# Fitting a helical minibinder to a helix-turn-helix protein

The site posed a problem of mixed chemistry. Its helices displayed leucine, isoleucine, methionine and aromatic side chains, interspersed with charged and polar groups. A binder had to cover the nonpolar surface while leaving those groups with either a partner or access to water.

The target was the helix-turn-helix multiple antibiotic resistance protein from Trichococcus, possibly a single domain of it: MKIDFLKKELWDLLRTIQDSKDIVICPIAKAHNMTPLQLRLLMEINAAEEISLSRLSKVLEMNNGNVSTLCKKMEQRGFLTRQRRLDDERYIALKISPDGKRVLQQMDADMHDKYCLFLDCVSEEQLEKITTGLKELQLLLRKMNDQ

The starting design was a three-helix minibinder of 76 residues: MLVALLARALSLYERAGAGSVQAFSFAFDVIIFALRNIINKSSGDPSGPTREEAEEMEEKLEAGERAEEEAARRRQ

All structures and effects on binding described here were predicted by computation, and none was measured. Each mutant was made from, and compared with, the best design up to that point, called the reference.

## Helix 2 and the approach from helix 1

The first mutant was I32E+S42L, both in binder helix 2. I32 had rested against target L14 and Q18, while S42 had only grazed target K7. The pair was predicted to boost binding and became the reference. E32 kept the contact with target L14, and L42 reached target I3, L6, K7, L141 and M144. Elsewhere, binder V3 and I38 met target L137, binder D29 gained a salt bridge to target R40, and binder E59 lost one to target R55. Covering a largely nonpolar patch with leucine was a plausible cause, although the two substitutions were not separated.

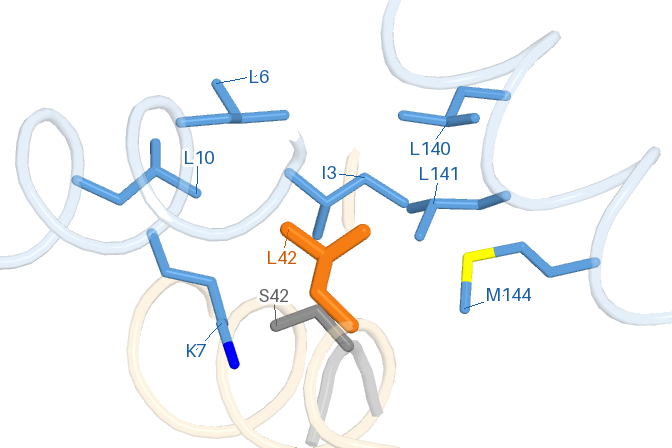
S42L among target I3, L6, K7, L141 and M144, with the old binder laid onto the new pose, the old side chain gray, the new one orange and target residues blue. Throughout, dashed lines are the polar contacts of just the one model drawn; the text goes by what most predictions agree on, which may be fewer bonds.

S20I altered the loop leading into helix 2, where the serine had lightly brushed target D108 and M111. It was predicted to diminish binding greatly and was discarded. The mutant could not be placed reliably on the target, so no contacts explained the loss. Perhaps the turn needed a small or polar residue and could not accommodate a branched hydrocarbon.

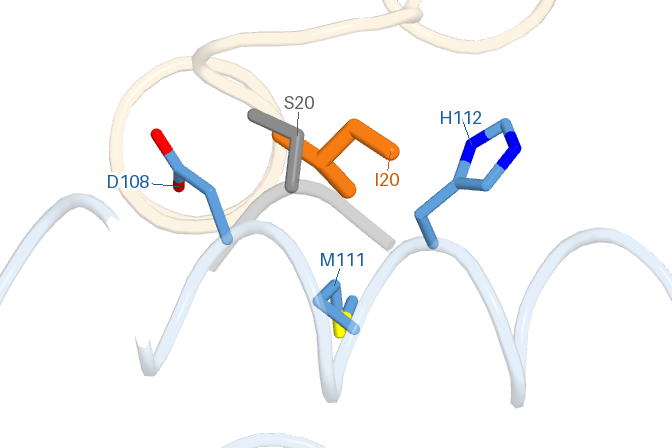
S20I beside target D108, M111 and H112.

Near the end of helix 1, G17L replaced a glycine that had made only marginal contact with target M111 and Y115. A boost in binding was predicted, and the substitution joined the reference. L17 lay against target Y115, F118 and L119. It probably buried an aromatic and aliphatic surface that glycine had left open, and leucine also favors a helix more than glycine does.

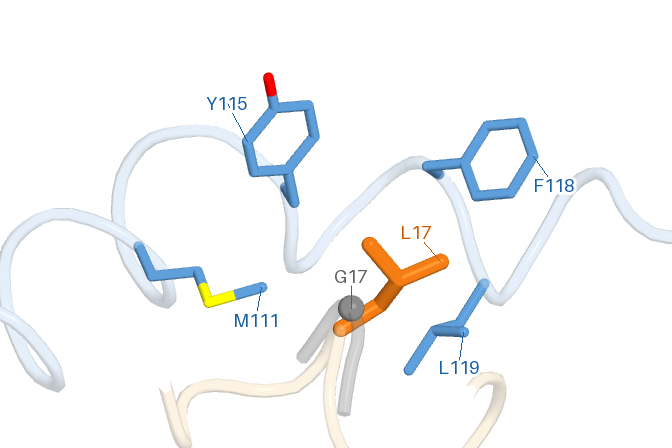
G17L with target M111, Y115, F118 and L119.

F26W+E32D changed two helix 2 residues. F26 had touched target M43, E44 and A47, while E32 had touched target L14 and, in this reference, hydrogen-bonded to target Q18. Predicted binding was about the same, and the reference stood. W26 hydrogen-bonded to target E44 and kept A47 but left M43, and the shorter D32 retained only target L14. Among other shifts, binder D29 lost its salt bridge to target K21 but escaped the like charge of target E44. Gains and losses may have cancelled.

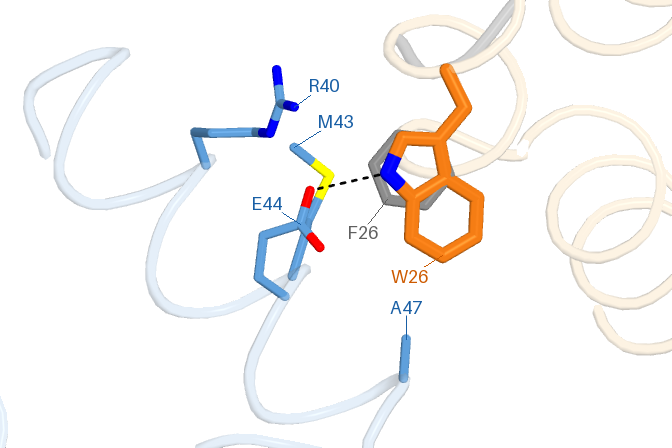
F26W with target R40, M43, E44 and A47.

In the middle of helix 2, F28A removed a ring that had leaned on target I17 and K21. This mutant was predicted to boost binding and became the reference. A28 touched only target K21, but binder Y13 now reached target I17 and binder F24 met target S20. Binder E32 exchanged its hydrogen bond to target Q18 for simple packing. The ring may have crowded the interface, so that a small, helix-favoring residue let its neighbors settle against the target.

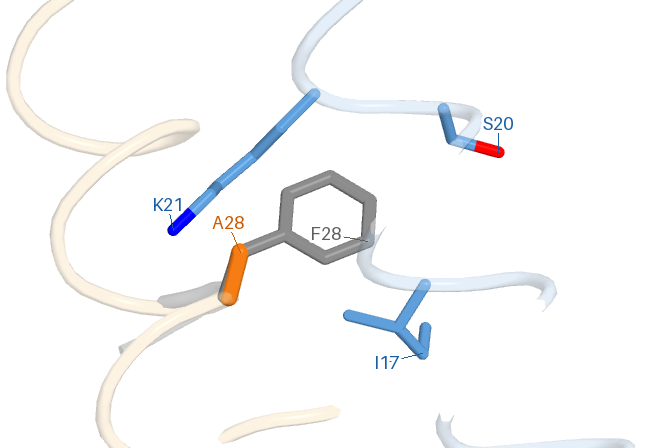
F28A facing target I17, S20 and K21.

V21R+Q22L altered the start of helix 2. V21 had nestled among target I28, M107 and M111, with a backbone hydrogen bond to target D108. Q22 had touched target M43 and hydrogen-bonded to N46. The pair was predicted to diminish binding sharply and was dropped. R21 kept the same nonpolar neighbors but bonded to the backbone of target M107 instead of to D108, while L22 lost the bond to target N46. Burying a charge among hydrocarbon and sulfur groups was a likely cost, though this mutant alone could not assign the blame.

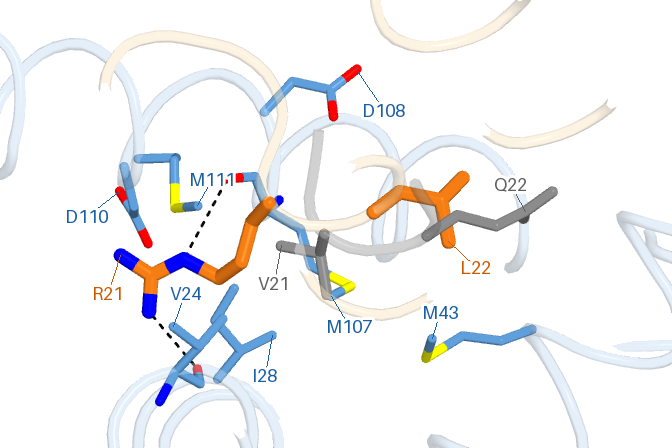
V21R+Q22L with target V24, I28, M43, M107, D108 and M111.

## The rim along helix 1

E14D shortened a helix 1 glutamate that had scarcely reached target L119. Binding was predicted to stay about level, so the reference was kept. D14 made no lasting contact with the target, and the acid at this position had apparently offered little to lose.

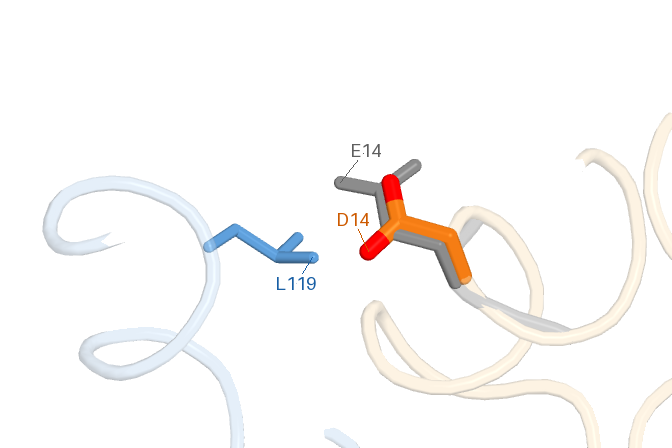
E14D near target L119.

M1S+A4E changed the binder's first residue and an early position in helix 1, neither of which had been in steady contact with the target. No appreciable change in binding was predicted, and neither was carried forward. S1 just brushed target Q138, and E4 stayed clear of the interface, which probably explained the indifference.

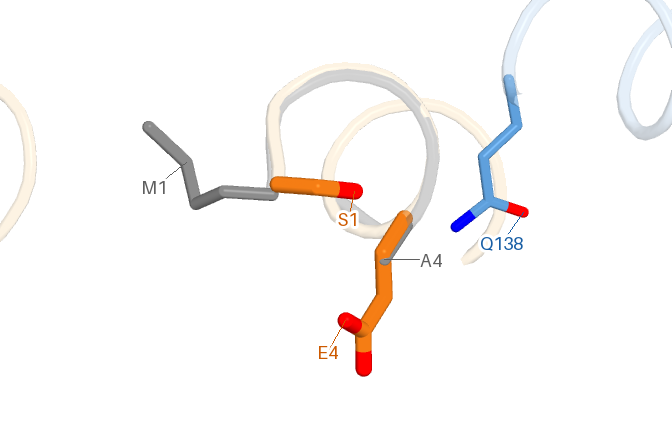
M1S+A4E shown with target Q138.

## Helix 2 and its flanking helices

R36K+I38L made two conservative exchanges in helix 2. R36 had lain against target L14, and I38 against target L137 and L141. Predicted binding hardly moved, leaving the reference in place. K36 still touched target L14, presumably because lysine offers a hydrocarbon stem much like that of arginine. L38 kept only target L141, which binder L42 no longer reached, and binder E56 lost its salt bridge to target R55. These peripheral contacts seemed dispensable.

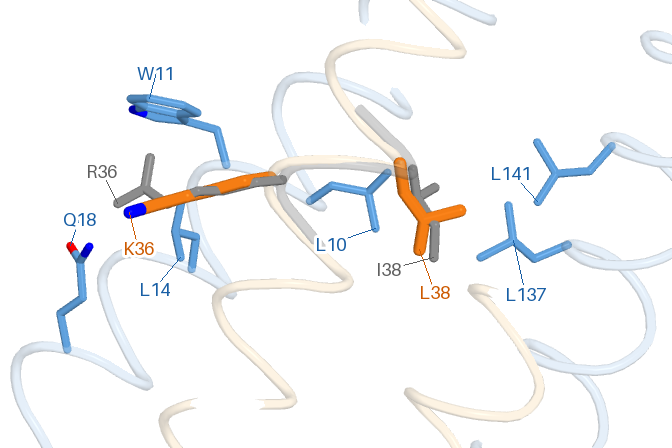
R36K+I38L with target L10, W11, L14, Q18, L137 and L141.

V21R was next made alone, replacing the valine that sat among target I28, M107 and M111. It was predicted to diminish binding severely and was rejected, showing that arginine sufficed for a large loss without Q22L. This time R21 extended toward target I25, L39, M43, L104 and M107. It hydrogen-bonded to the backbone of target L104 and added a salt bridge to D108. The new bonds probably could not repay the cost of stripping water from a bulky charged group and fitting it into a nonpolar recess.

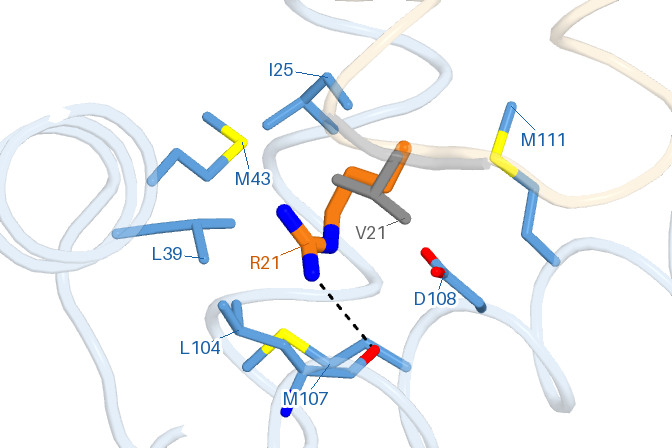
V21R among target I25, L39, M43, L104, M107 and D108.

At the other end of helix 2, L42V trimmed a leucine that had contacted target I3, L6, K7, L141 and M144. The prediction was for essentially unchanged binding, and leucine stayed. V42 held only target I3 and K7, and binder S43 lost its hydrogen bond to that lysine. The full reach of leucine therefore appeared unnecessary. If position 42 had contributed to the earlier gain, a smaller nonpolar group could apparently do the same work.

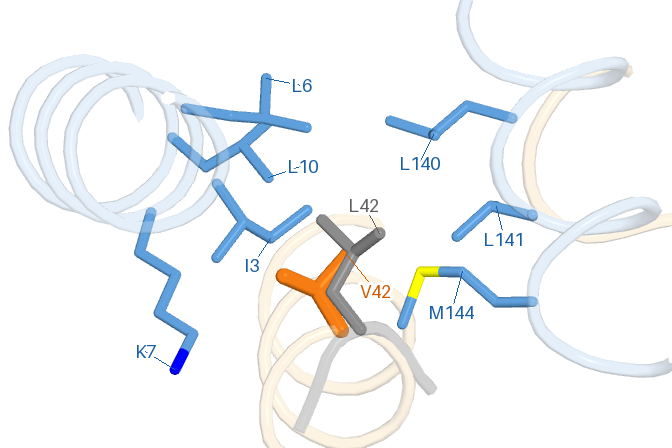
L42V with target I3, L6, K7, L141 and M144.

S25P+E52K replaced a helix 2 serine that had touched target M43 and a helix 3 glutamate with no stable target contact. The mutant was predicted to bind about as well as the reference and was not adopted. P25 touched target I25 as well as M43, K52 stayed off the interface, and binder V21 lost contact with target M111. Proline lacks the backbone NH that helices rely on, but it may have been tolerated because it lay near the beginning of the helix.

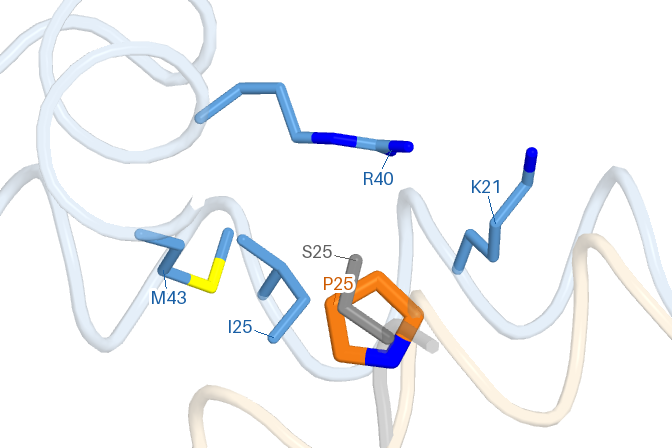
S25P with target K21, I25, R40 and M43.

Q22H+E56H put histidine in place of the glutamine that met target M43 and N46, and of the helix 3 glutamate paired with target R55. Binding was predicted to remain similar, and the reference was retained. H22 touched target M43, N46 and A47, hydrogen-bonding to N46 and the M43 backbone. H56 traded the salt bridge for contact with target V59. Either the effects offset each other or neither position mattered much.

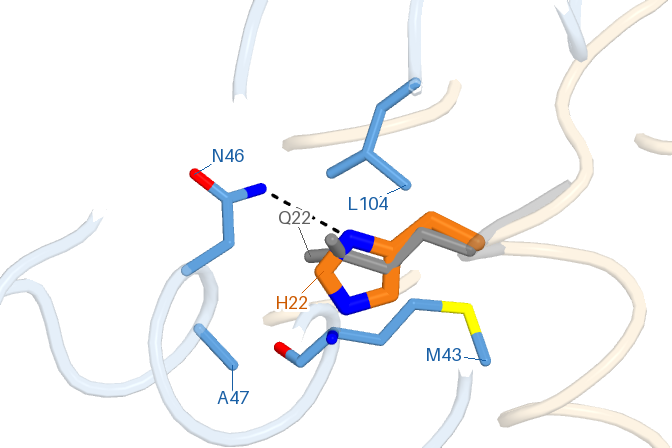
Q22H beside target M43, N46, A47 and L104.

In A7I+R36L, the helix 1 alanine had been just within reach of target L134, and the helix 2 arginine had rested on target L14. Again no real change in binding was predicted, and both substitutions were set aside. I7 settled on target L134 as binder L6 lost it, while L36 covered target W11 as well as L14. Part of the added hydrocarbon thus seemed merely to take over a neighbor's job.

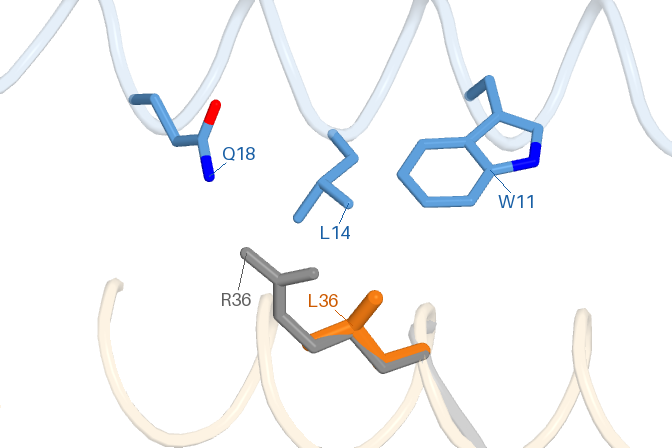
R36L with target W11, L14 and Q18.

V21W+R36K combined a large aromatic at the valine bordered by target I28, M107 and M111 with lysine at the arginine beside target L14. This combination was predicted to diminish binding and was not kept. W21 retained target M107 and the backbone bond to D108, but exchanged I28 and M111 for L39 and M43. K36 still touched target L14, and binder F24 lost target S20. Because R36K had appeared in a neutral mutant, tryptophan was the likelier cause, suggesting that size mattered at position 21 as well as charge.

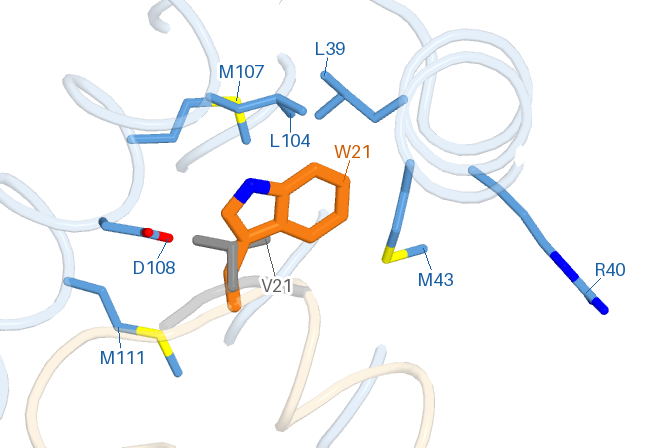
V21W among target L39, M43, M107, D108 and M111.

## Helix 1 and the ends of helix 2

M1S+E14L replaced the first methionine, which had no regular target partner, and the glutamate at the fringe of target L119. Together they were predicted to boost binding, and both entered the reference. S1 hydrogen-bonded to target Q138, while binder L14 only skimmed target L119 and L127. Binder L42 lost target M144, and binder E56 lost its bridge to target R55. These modest contacts did not fully explain the gain. The neutral result of M1S+A4E pointed toward E14L, perhaps through removal of a charge beside nonpolar residues, but no mutant isolated it.

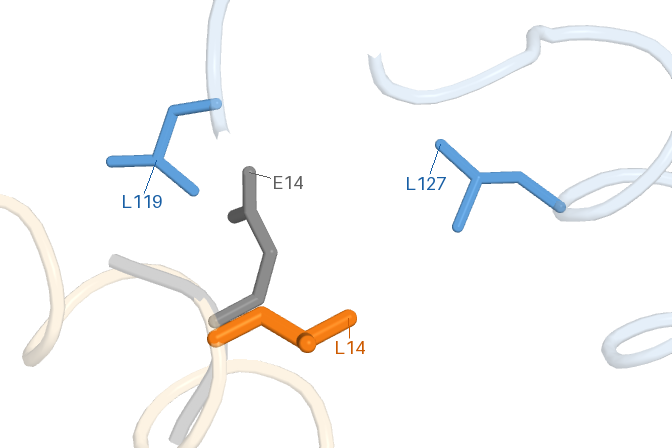
E14L near target L119 and L127.

L14I+L17M varied two binder leucines, the first lying loosely by target L119 and L127 and the second against target Y115, F118 and L119. Predicted binding held steady, and the leucines remained. I14 made glancing contact with target F118, L119 and L127. M17 kept the aromatic partners but lost target L119, and binder F24 gained target K21. This patch seemed to accept nonpolar side chains of more than one shape.

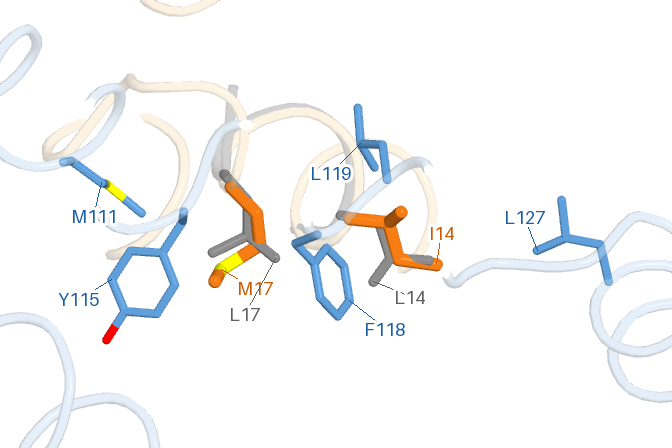
L14I+L17M with target M111, Y115, F118, L119 and L127.

Q22L, now on its own, removed the glutamine that touched target M43 and hydrogen-bonded to N46. It was predicted to leave binding much as it was and was not retained. L22 kept target M43 without the hydrogen bond. Binder S25 gained a bond to target R40, and binder F26 lost target M43. The bond to target N46 thus appeared optional, which supported arginine as the source of the loss in V21R+Q22L.

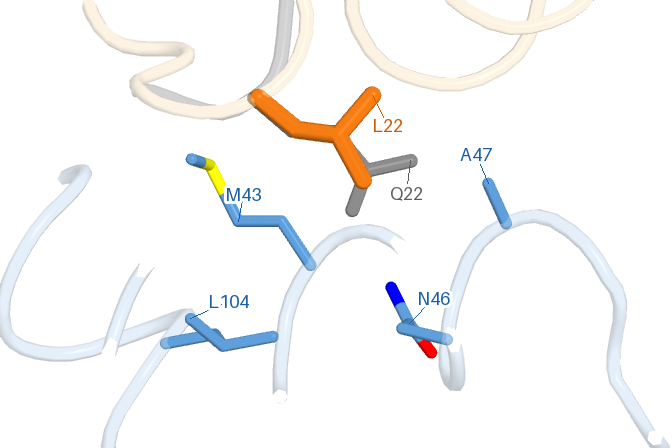
Q22L beside target M43, N46, A47 and L104.

A18V+L42V changed a helix 1 alanine whose backbone bonded to target H112, and the leucine that now touched target L6 and K7. Neither a boost nor a decline in binding was predicted, so the reference stood. V18 preserved the backbone bond and reached target L119, while binder L17 exchanged that residue for target V24. V42 kept only target K7, binder S43 again lost its bond to that lysine, and binder F24 lost target S20. Around helix 1, the packing seemed mostly to have been redistributed.

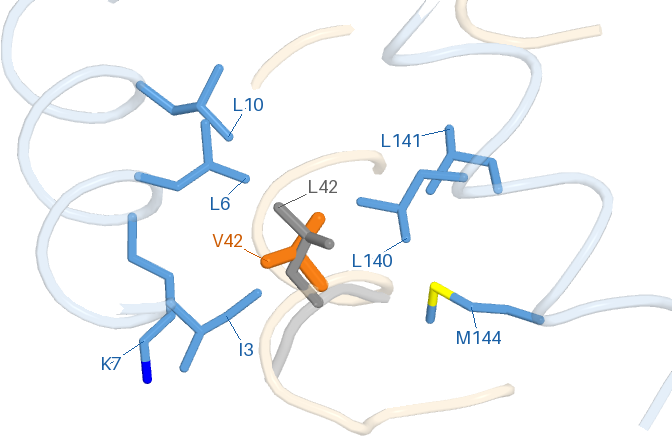
L42V shown with target I3, L6, K7, L10, L141 and M144.

## The interface as a whole

The best design was the reference established by M1S+E14L. It carried M1S+E14L+G17L+F28A+I32E+S42L and was predicted to bind far better than the start, with a confidently modelled interface.

Its sequence was: SLVALLARALSLYLRALAGSVQAFSFAADVIEFALRNIINKLSGDPSGPTREEAEEMEEKLEAGERAEEEAARRRQ

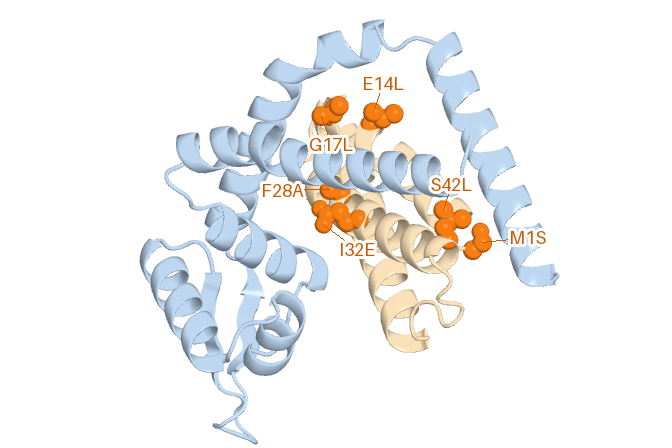
The whole final complex, with the target pale blue, the binder pale orange and the side chains that differ from the start as orange spheres.

The predictions favored an interface carried by a largely nonpolar face of helix 2. Binder V21 and F24 covered the region around target V24, I25, I28, M107 and M111, and binder F26 lay by target M43 and A47. Binder I31, L35, I39 and L42 followed the target helix from I17 back to L6, while binder I38 met target L137 and L141. Salt bridges bordered this face, joining binder D29 to target K21 and R40, binder E32 to target K21, binder K60 to target E44 and binder R74 to target D108. Many of these positions were never varied, so their roles rested on modelled contacts alone.

Among the binder positions that were varied, the predictions favored a compact nonpolar residue at 21, serine over isoleucine at 20, and alanine over phenylalanine at 28. Leucine or methionine suited position 17, opposite target Y115 and F118. The better designs also had leucine or valine at 42, leucine or isoleucine at 14, an acid at 32 and serine at 1, although those gains came in pairs. Positions 22 and 36 accepted both polar and nonpolar side chains.

The choices to avoid, according to the predictions, were arginine and probably any very large side chain at 21, a branched hydrocarbon at 20, a bulky ring at 28 and glycine at 17. Extra contacts alone were a poor guide, since predicted binding seemed to depend more on whether a side chain's size and polarity matched its surroundings.